Fitting a minibinder to a bacterial alcohol dehydrogenase

The surface this binder covers on a bacterial alcohol dehydrogenase consists of an exposed strand edge, a short helix and the loops nearby. The 90-residue binder lays its third strand along that edge and its first helix alongside. All structures and binding outcomes here are computed, not measured.

Target sequence: MIKHHSIMKTRAVRLYGKKDLRLEEFDLPQIREDEILAKVVSDSICMSSYKASSQGTDHKRIPDDVAENPIIIGHEFAGELLEVGPKWAHKFKSGDKFSIQPALYYEKGPVGILSAPGYSYKYIGGDATYVVIPNEVMEQDCLLPLDPPCWW

Starting binder: GDSYVLILSDDDATVTLKKDGNTLSVSIEDEDDDDELLKAILAALMLLVKDPKITEEEIYKEIEAKYGISTPRALKIAELISKFKIVKFN

Co-folded model of the target and the binder:
């Protein structure tokens, strides 16, 4: 039996260079076994998003190839998990609320240890409707539970 | 087709808005270090991501309340962005 997965469109603000911002819709890739699809529910503009937009590739967390491979801006956001890859299904489930610790300290990221959602990644940032959370976020314990159940 | 460009200038900055299909591109050339314009544009774009039907009045109120951006600039940014908003990314 072959399952057909729907293509998830996202709407996002992407940075292509210094002060070159584009609001656009595009298809997210299918998540891999170690990734998570999520909806962004809240975000905020902070000084970091402003600095990244102003500096472009001069910013230490922005990849040098951002003109060809733009990133989604916004490093402070929270949301809801929609589809959890099987590697992480023992720890997370659809419907879980989350926030992101953007400082991953993951040496193999797009700009090395400085890599962070909202600066360095093509498919995750706060100024988006939907995102793909890459494996390193969960491996570095940077996908944080946000909304504990009321047990009364 | 569906493509057009609007260039908006004053003494301090030039903002280029380009609509091309489902993409709204914003680029800024400014003459000083005042970051208020870029912050206003970022705020407007974030609001449009969240609610593509948001009105210019709602945008300028949020920008003023949250970032303390001057009312004349907030209104100008909201008007520009709302005229270029891709109502549903048709």

Each mutant is compared with the template, the best design so far. Substitutions are always in the binder, and target residues are marked as such.

Q: Binder V26 and I28 form backbone hydrogen bonds with target L21 and K19, and D35 hydrogen-bonds to target Y50. What do V26G, I28L and D35E do?

A: The mutant scores far below the template and cannot be placed reliably. Glycine's flexibility may loosen the paired strand.

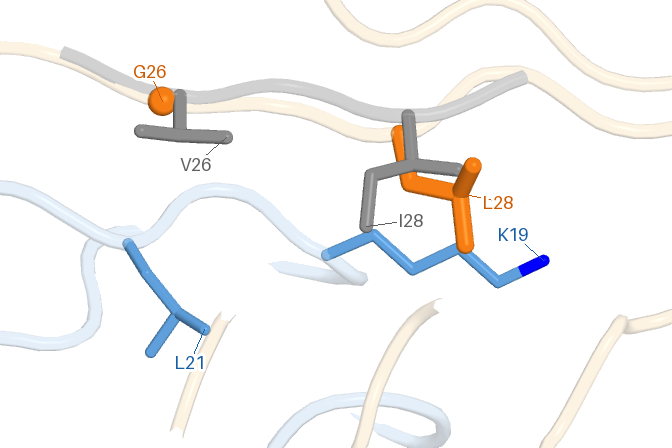
V26G and I28L near target K19 and L21, with old side chains gray, new ones orange and target residues blue. Each close-up shows one of several predicted models, with close polar atoms joined by dashes; some don't hold up in repeat predictions, and the text doesn't count them.

Q: How about D30E, L45S and M46A? D30 forms a salt bridge with target K19, L45 touches target V13, L21 and L23, and M46 meets target D43, S44, I45 and D127.

A: They are predicted to be very harmful, leaving no dependable pose. Shrinking two neighboring hydrophobic side chains probably hollows out the interface.

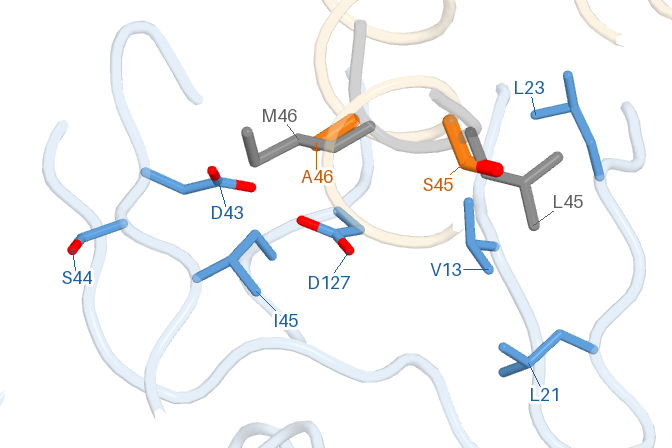
M46A and L45S with target V13, L21, L23 and I45.

Q: S27 grazes target K19, D35 bonds to target Y50, and F89 rests on target R11, E24 and E25. What follows from S27K, D35K and F89S?

A: The calculation favors this mutant, which becomes the template. K27 lies against target D20, K35 still touches target Y50, and S89 makes no lasting contact. Lysine may suit the acidic D20, and the phenylalanine's contacts appear dispensable.

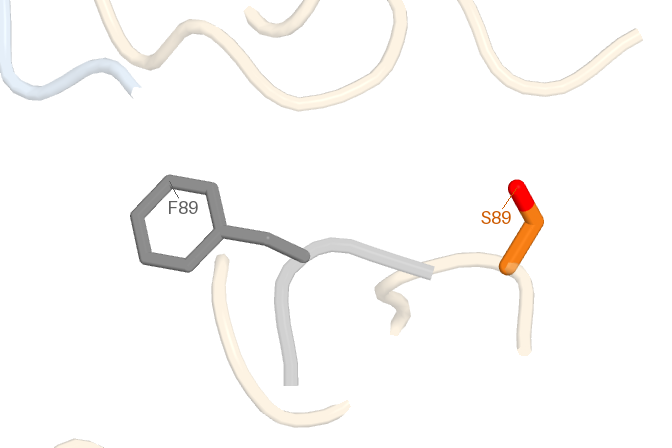
F89S, with the old binder overlaid on the new pose.

Q: What about K39M, K50R and I86L? K39 touches target Y50, K50 forms a salt bridge with target D43, and I86 has no steady partner.

A: This set is expected to enhance affinity and is carried forward. M39 adds a nonpolar contact with target I45, while L86 stays unengaged. R50 keeps the salt bridge and hydrogen-bonds to the backbone of target V40, G126 and A128. Arginine's extra donors plausibly help, though M39 may share the credit.

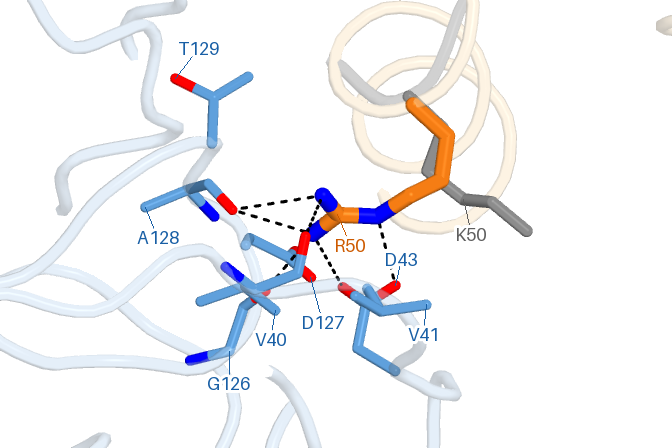
K50R with target V40, D43, G126 and A128.

Q: N22 brushes target residues 23 to 25, D34 has no steady partner, and L38 contacts target K19, Y50, S53 and S54. How do N22K, D34Y and L38F fare?

A: They are strongly disfavored. Y34 and F38 both touch target K19, but binder Y4 and L6 now pair with the target's edge, and L24 loses its backbone bond. The original pairing seems to be displaced.

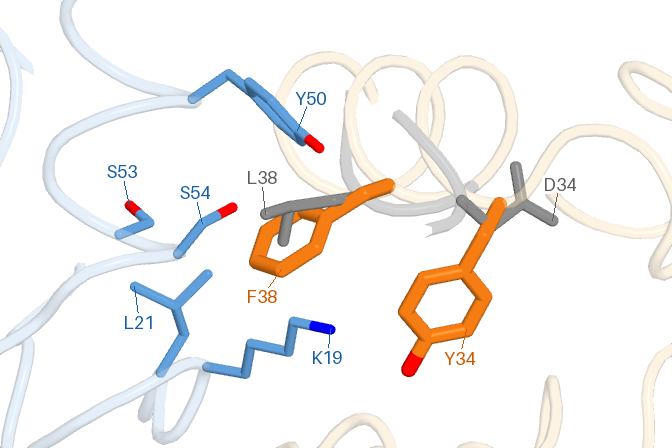
L38F and D34Y with target K19, L21, Y50 and S53.

Q: L24 pairs with target L23, L45 sits on the target's V13, L21 and L23, and M46 lies by target residues 43 to 45. What happens with L24M, L45W and M46K?

A: Predicted affinity drops sharply, and the pose becomes uncertain. Tryptophan may be too bulky, and lysine may be costly to bury.

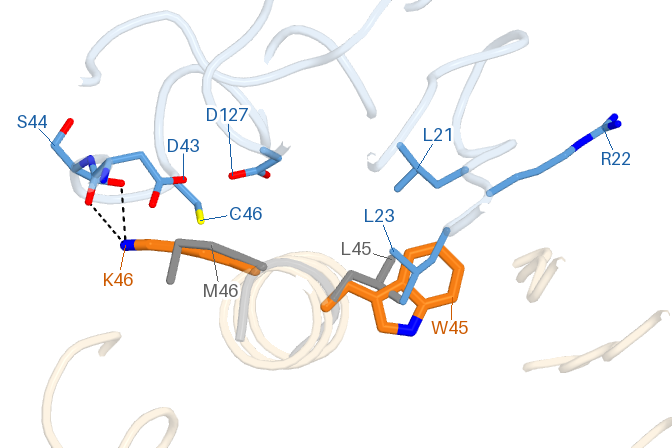
M46K and L45W with target L21, L23, D43 and D127.

Q: And K27W, L45R and R50E? K27 skims target K19, L45 covers the same nonpolar patch, and R50 bridges to target D43.

A: This mutant falls far below the template, without a trustworthy pose. Likely causes are a charge on the nonpolar patch and an acid facing the target's aspartate.

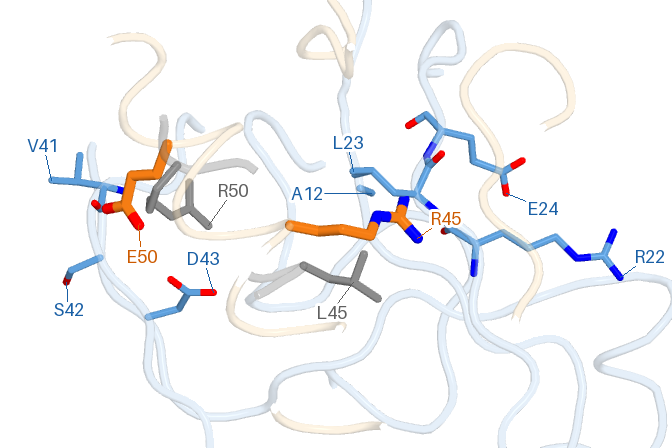
R50E and L45R overlaid on the template's pose, near target L23 and D43.

Q: K27 lightly touches target K19, I28 pairs with it, and A40 makes no steady contact. What comes of K27T, I28F and A40G?

A: The calculation disfavors them. T27 meets target D20 and F28 keeps the backbone bond, but binder L38 loses target K19. The ring may crowd this corner, or glycine may weaken the helix.

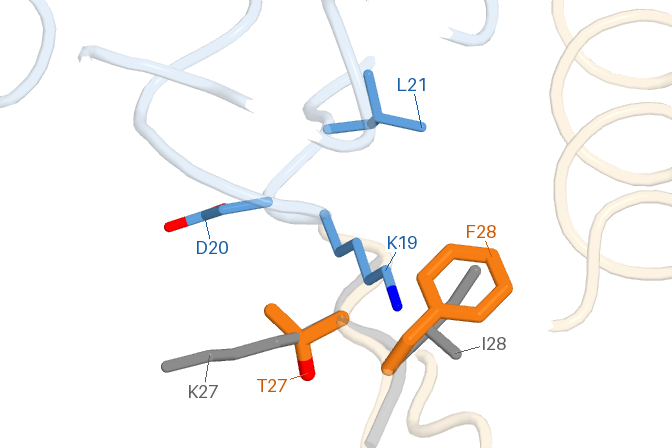
I28F and K27T with target K19, D20 and L21.

Q: What of L24A, I28S and R50D? L24 and I28 pair with and lean on target L23 and K19, while R50 holds target D43 and nearby backbone.

A: They are predicted to be very harmful, and no clear pose emerges. Alanine and serine favor strands less than the residues they replace, and an acid at 50 again probably repels target D43.

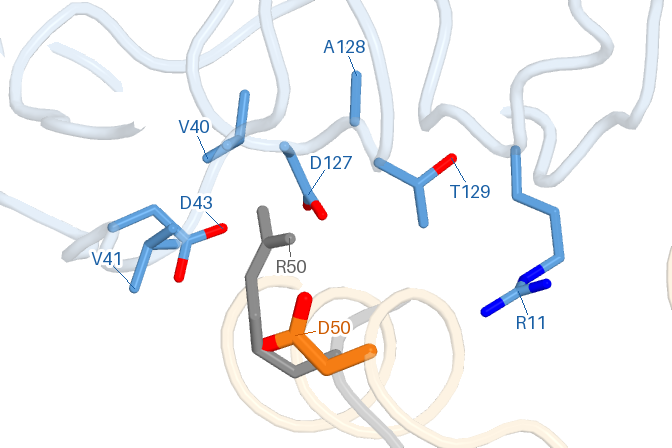
R50D with target V40, D43, D127 and A128.

Q: D30 bridges to target K19, L48 touches target L23, and P52 rests on target R11. Where do D30P, L48G and P52W lead?

A: The mutant scores far lower and has no settled placement. Proline cannot form the salt bridge and glycine offers no side chain, and both may disturb the fold.

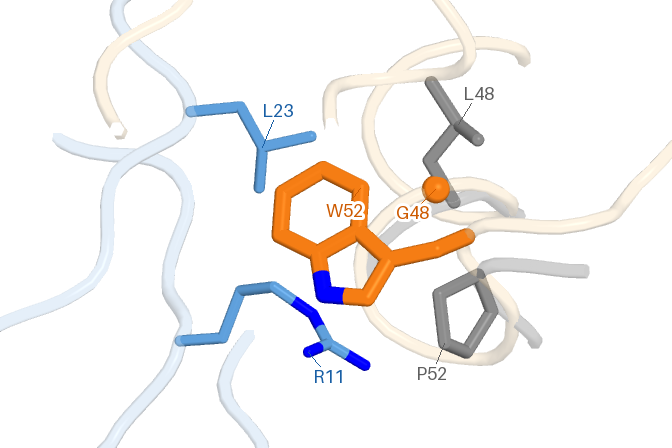
L48G and P52W with target R11 and L23.

Q: I28 pairs with target K19, L42 contacts target L21, I45, Y50 and S53, and Y60 has no steady partner. What do I28M, L42M and Y60A bring?

A: They are predicted to be helpful and enter the template. M28 preserves the pairing, M42 trades target L21 for S49, and A60 stays unengaged. Binder K85 also gains target L23. Flexible methionine may fit better, though no single substitution is isolated.

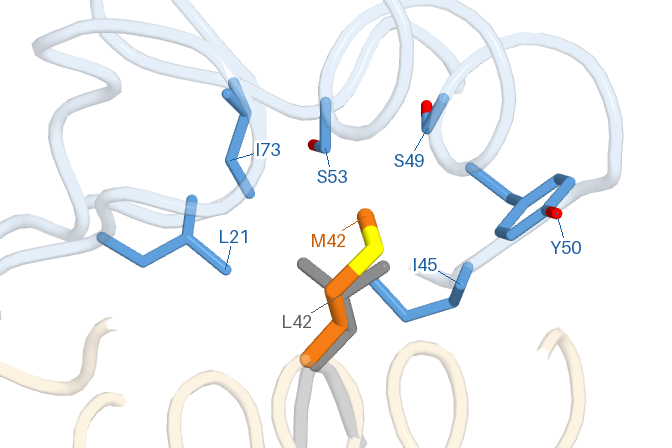
L42M with target L21, I45, S49, Y50 and S53.

Q: How does the calculation treat N22K, D34Y and A43F? N22 skirts the target's strand, D34 has no steady partner, and A43 just reaches target I45.

A: It strongly disfavors them. None of the new residues makes a firm contact, and the pose shifts, with binder L6 pairing to target L21. Both mutants carrying N22K and D34Y rearrange this way, which casts suspicion on that pair.

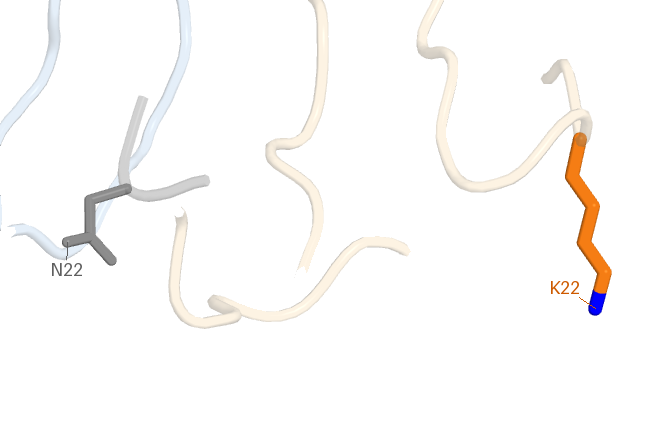
N22K, with the old binder overlaid on the new pose.

Q: M28 and D30 both hold target K19, and L45 touches target V13 and L21. What results from M28H, D30E and L45F?

A: Affinity is expected to fall greatly. F45 adds target L23, but H28 loses the backbone pairing and E30 swaps the salt bridge for a backbone hydrogen bond. Binder D33 also releases target K19 and Y50, so a weakened hold around K19 may be responsible.

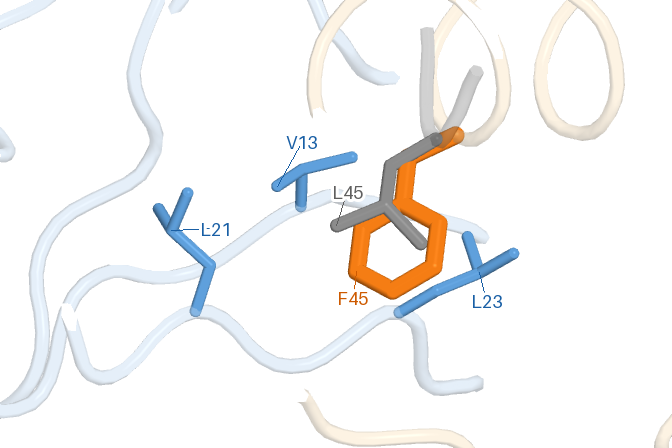
L45F with target V13, L21 and L23.

Q: P52, Y67 and K85 touch target R11, I45 and L23, respectively. What is the effect of P52I, Y67F and K85G?

A: The mutant scores below the template. I52 retains target R11, but F67 and G85 lose their partners, suggesting that these outlying contacts contribute.

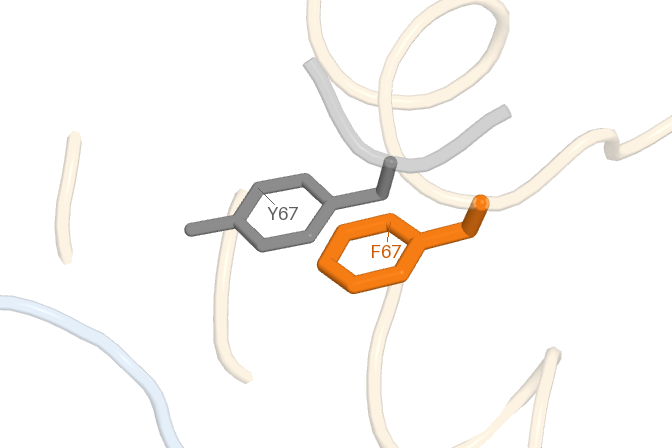
Y67F, with the old binder overlaid on the new pose.

Q: What happens with K27R, M39K and L48V? K27 touches target D20, M39 target I45 and Y50, and L48 target L23.

A: They are predicted to be very harmful. R27 gains a salt bridge to target D20 but approaches the like-charged target R22. V48 keeps its partner, while binder K39 and Y67 both lose target I45. Repulsion and lost nonpolar contact may outweigh the new bridge.

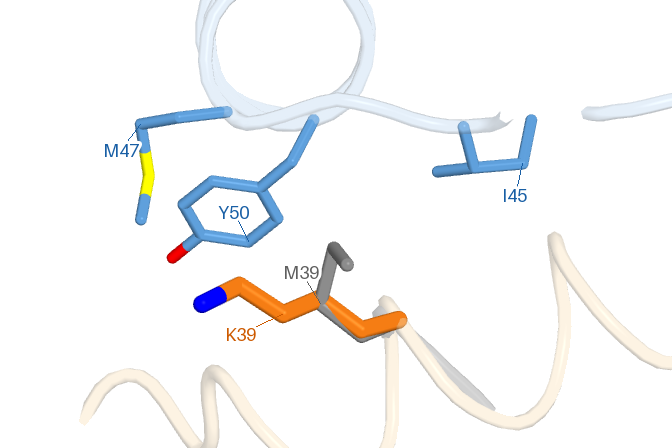
M39K with target I45, M47 and Y50.

Q: T23 hydrogen-bonds to target E24, L45 touches target V13 and L21, and V49 nestles against target A12, D127 and A128. How do T23Y, L45V and V49F fare?

A: This mutant scores far below the template. Y23 loses the hydrogen bond, V45 touches only target L23, and F49 leaves target D127 and A128 while reaching R11. Binder D30's salt bridge also goes. The altered sizes probably unseat the helix.

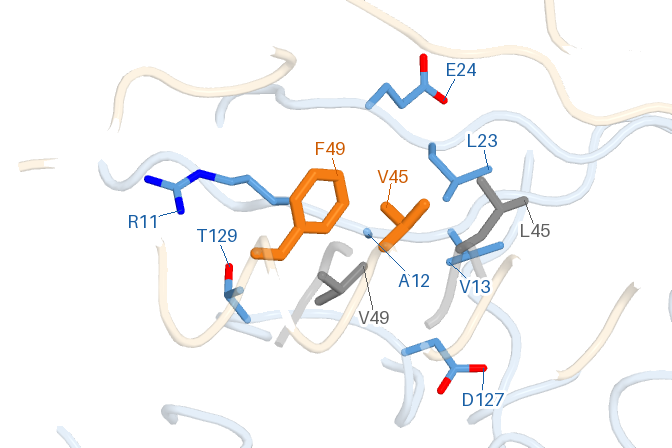
V49F and L45V with target R11, A12, V13 and L23.

The best design combines S27K, I28M, D35K, K39M, L42M, K50R, Y60A, I86L and F89S. It scores far above the start, with a confidently predicted interface.

Final binder: GDSYVLILSDDDATVTLKKDGNTLSVKMEDEDDDKELLMAIMAALMLLVRDPKITEEEIAKEIEAKYGISTPRALKIAELISKFKLVKSN

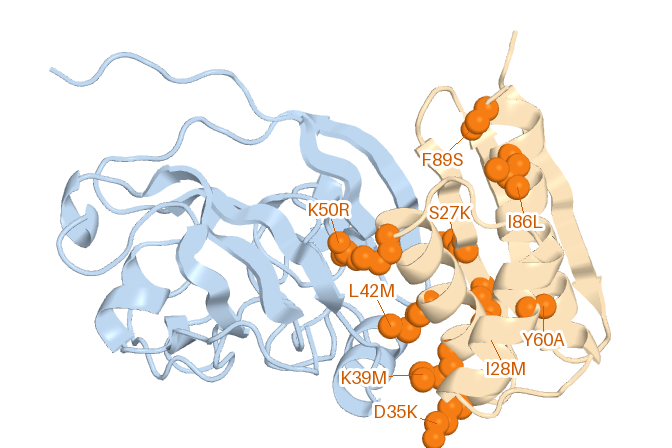
The final complex, with the target pale blue, the binder pale orange and changed side chains as orange spheres.

Because substitutions came in threes, individual preferences remain inferences. The predictions favor a strand whose positions 24, 26 and 28 pair with target L23, L21 and K19. Around it, they favor threonine at 23 for target E24, and aspartates at 30 and 33 for target K19.

On the helix, they favor moderately sized hydrophobic side chains: L38, M39 and M42 around target Y50, L45 on target V13 and L21, M46 beside target I45, L48 on target L23 and V49 by target A128. Arginine at 50 suits target D43 and the neighboring backbone, with binder Y67 and K85 adding outlying contacts.

The calculations argue against acids at 50, glycine in the paired strand or contacting helix, and N22K together with D34Y. Every mutant that replaces L45, whether with something smaller, larger or charged, is strongly disfavored.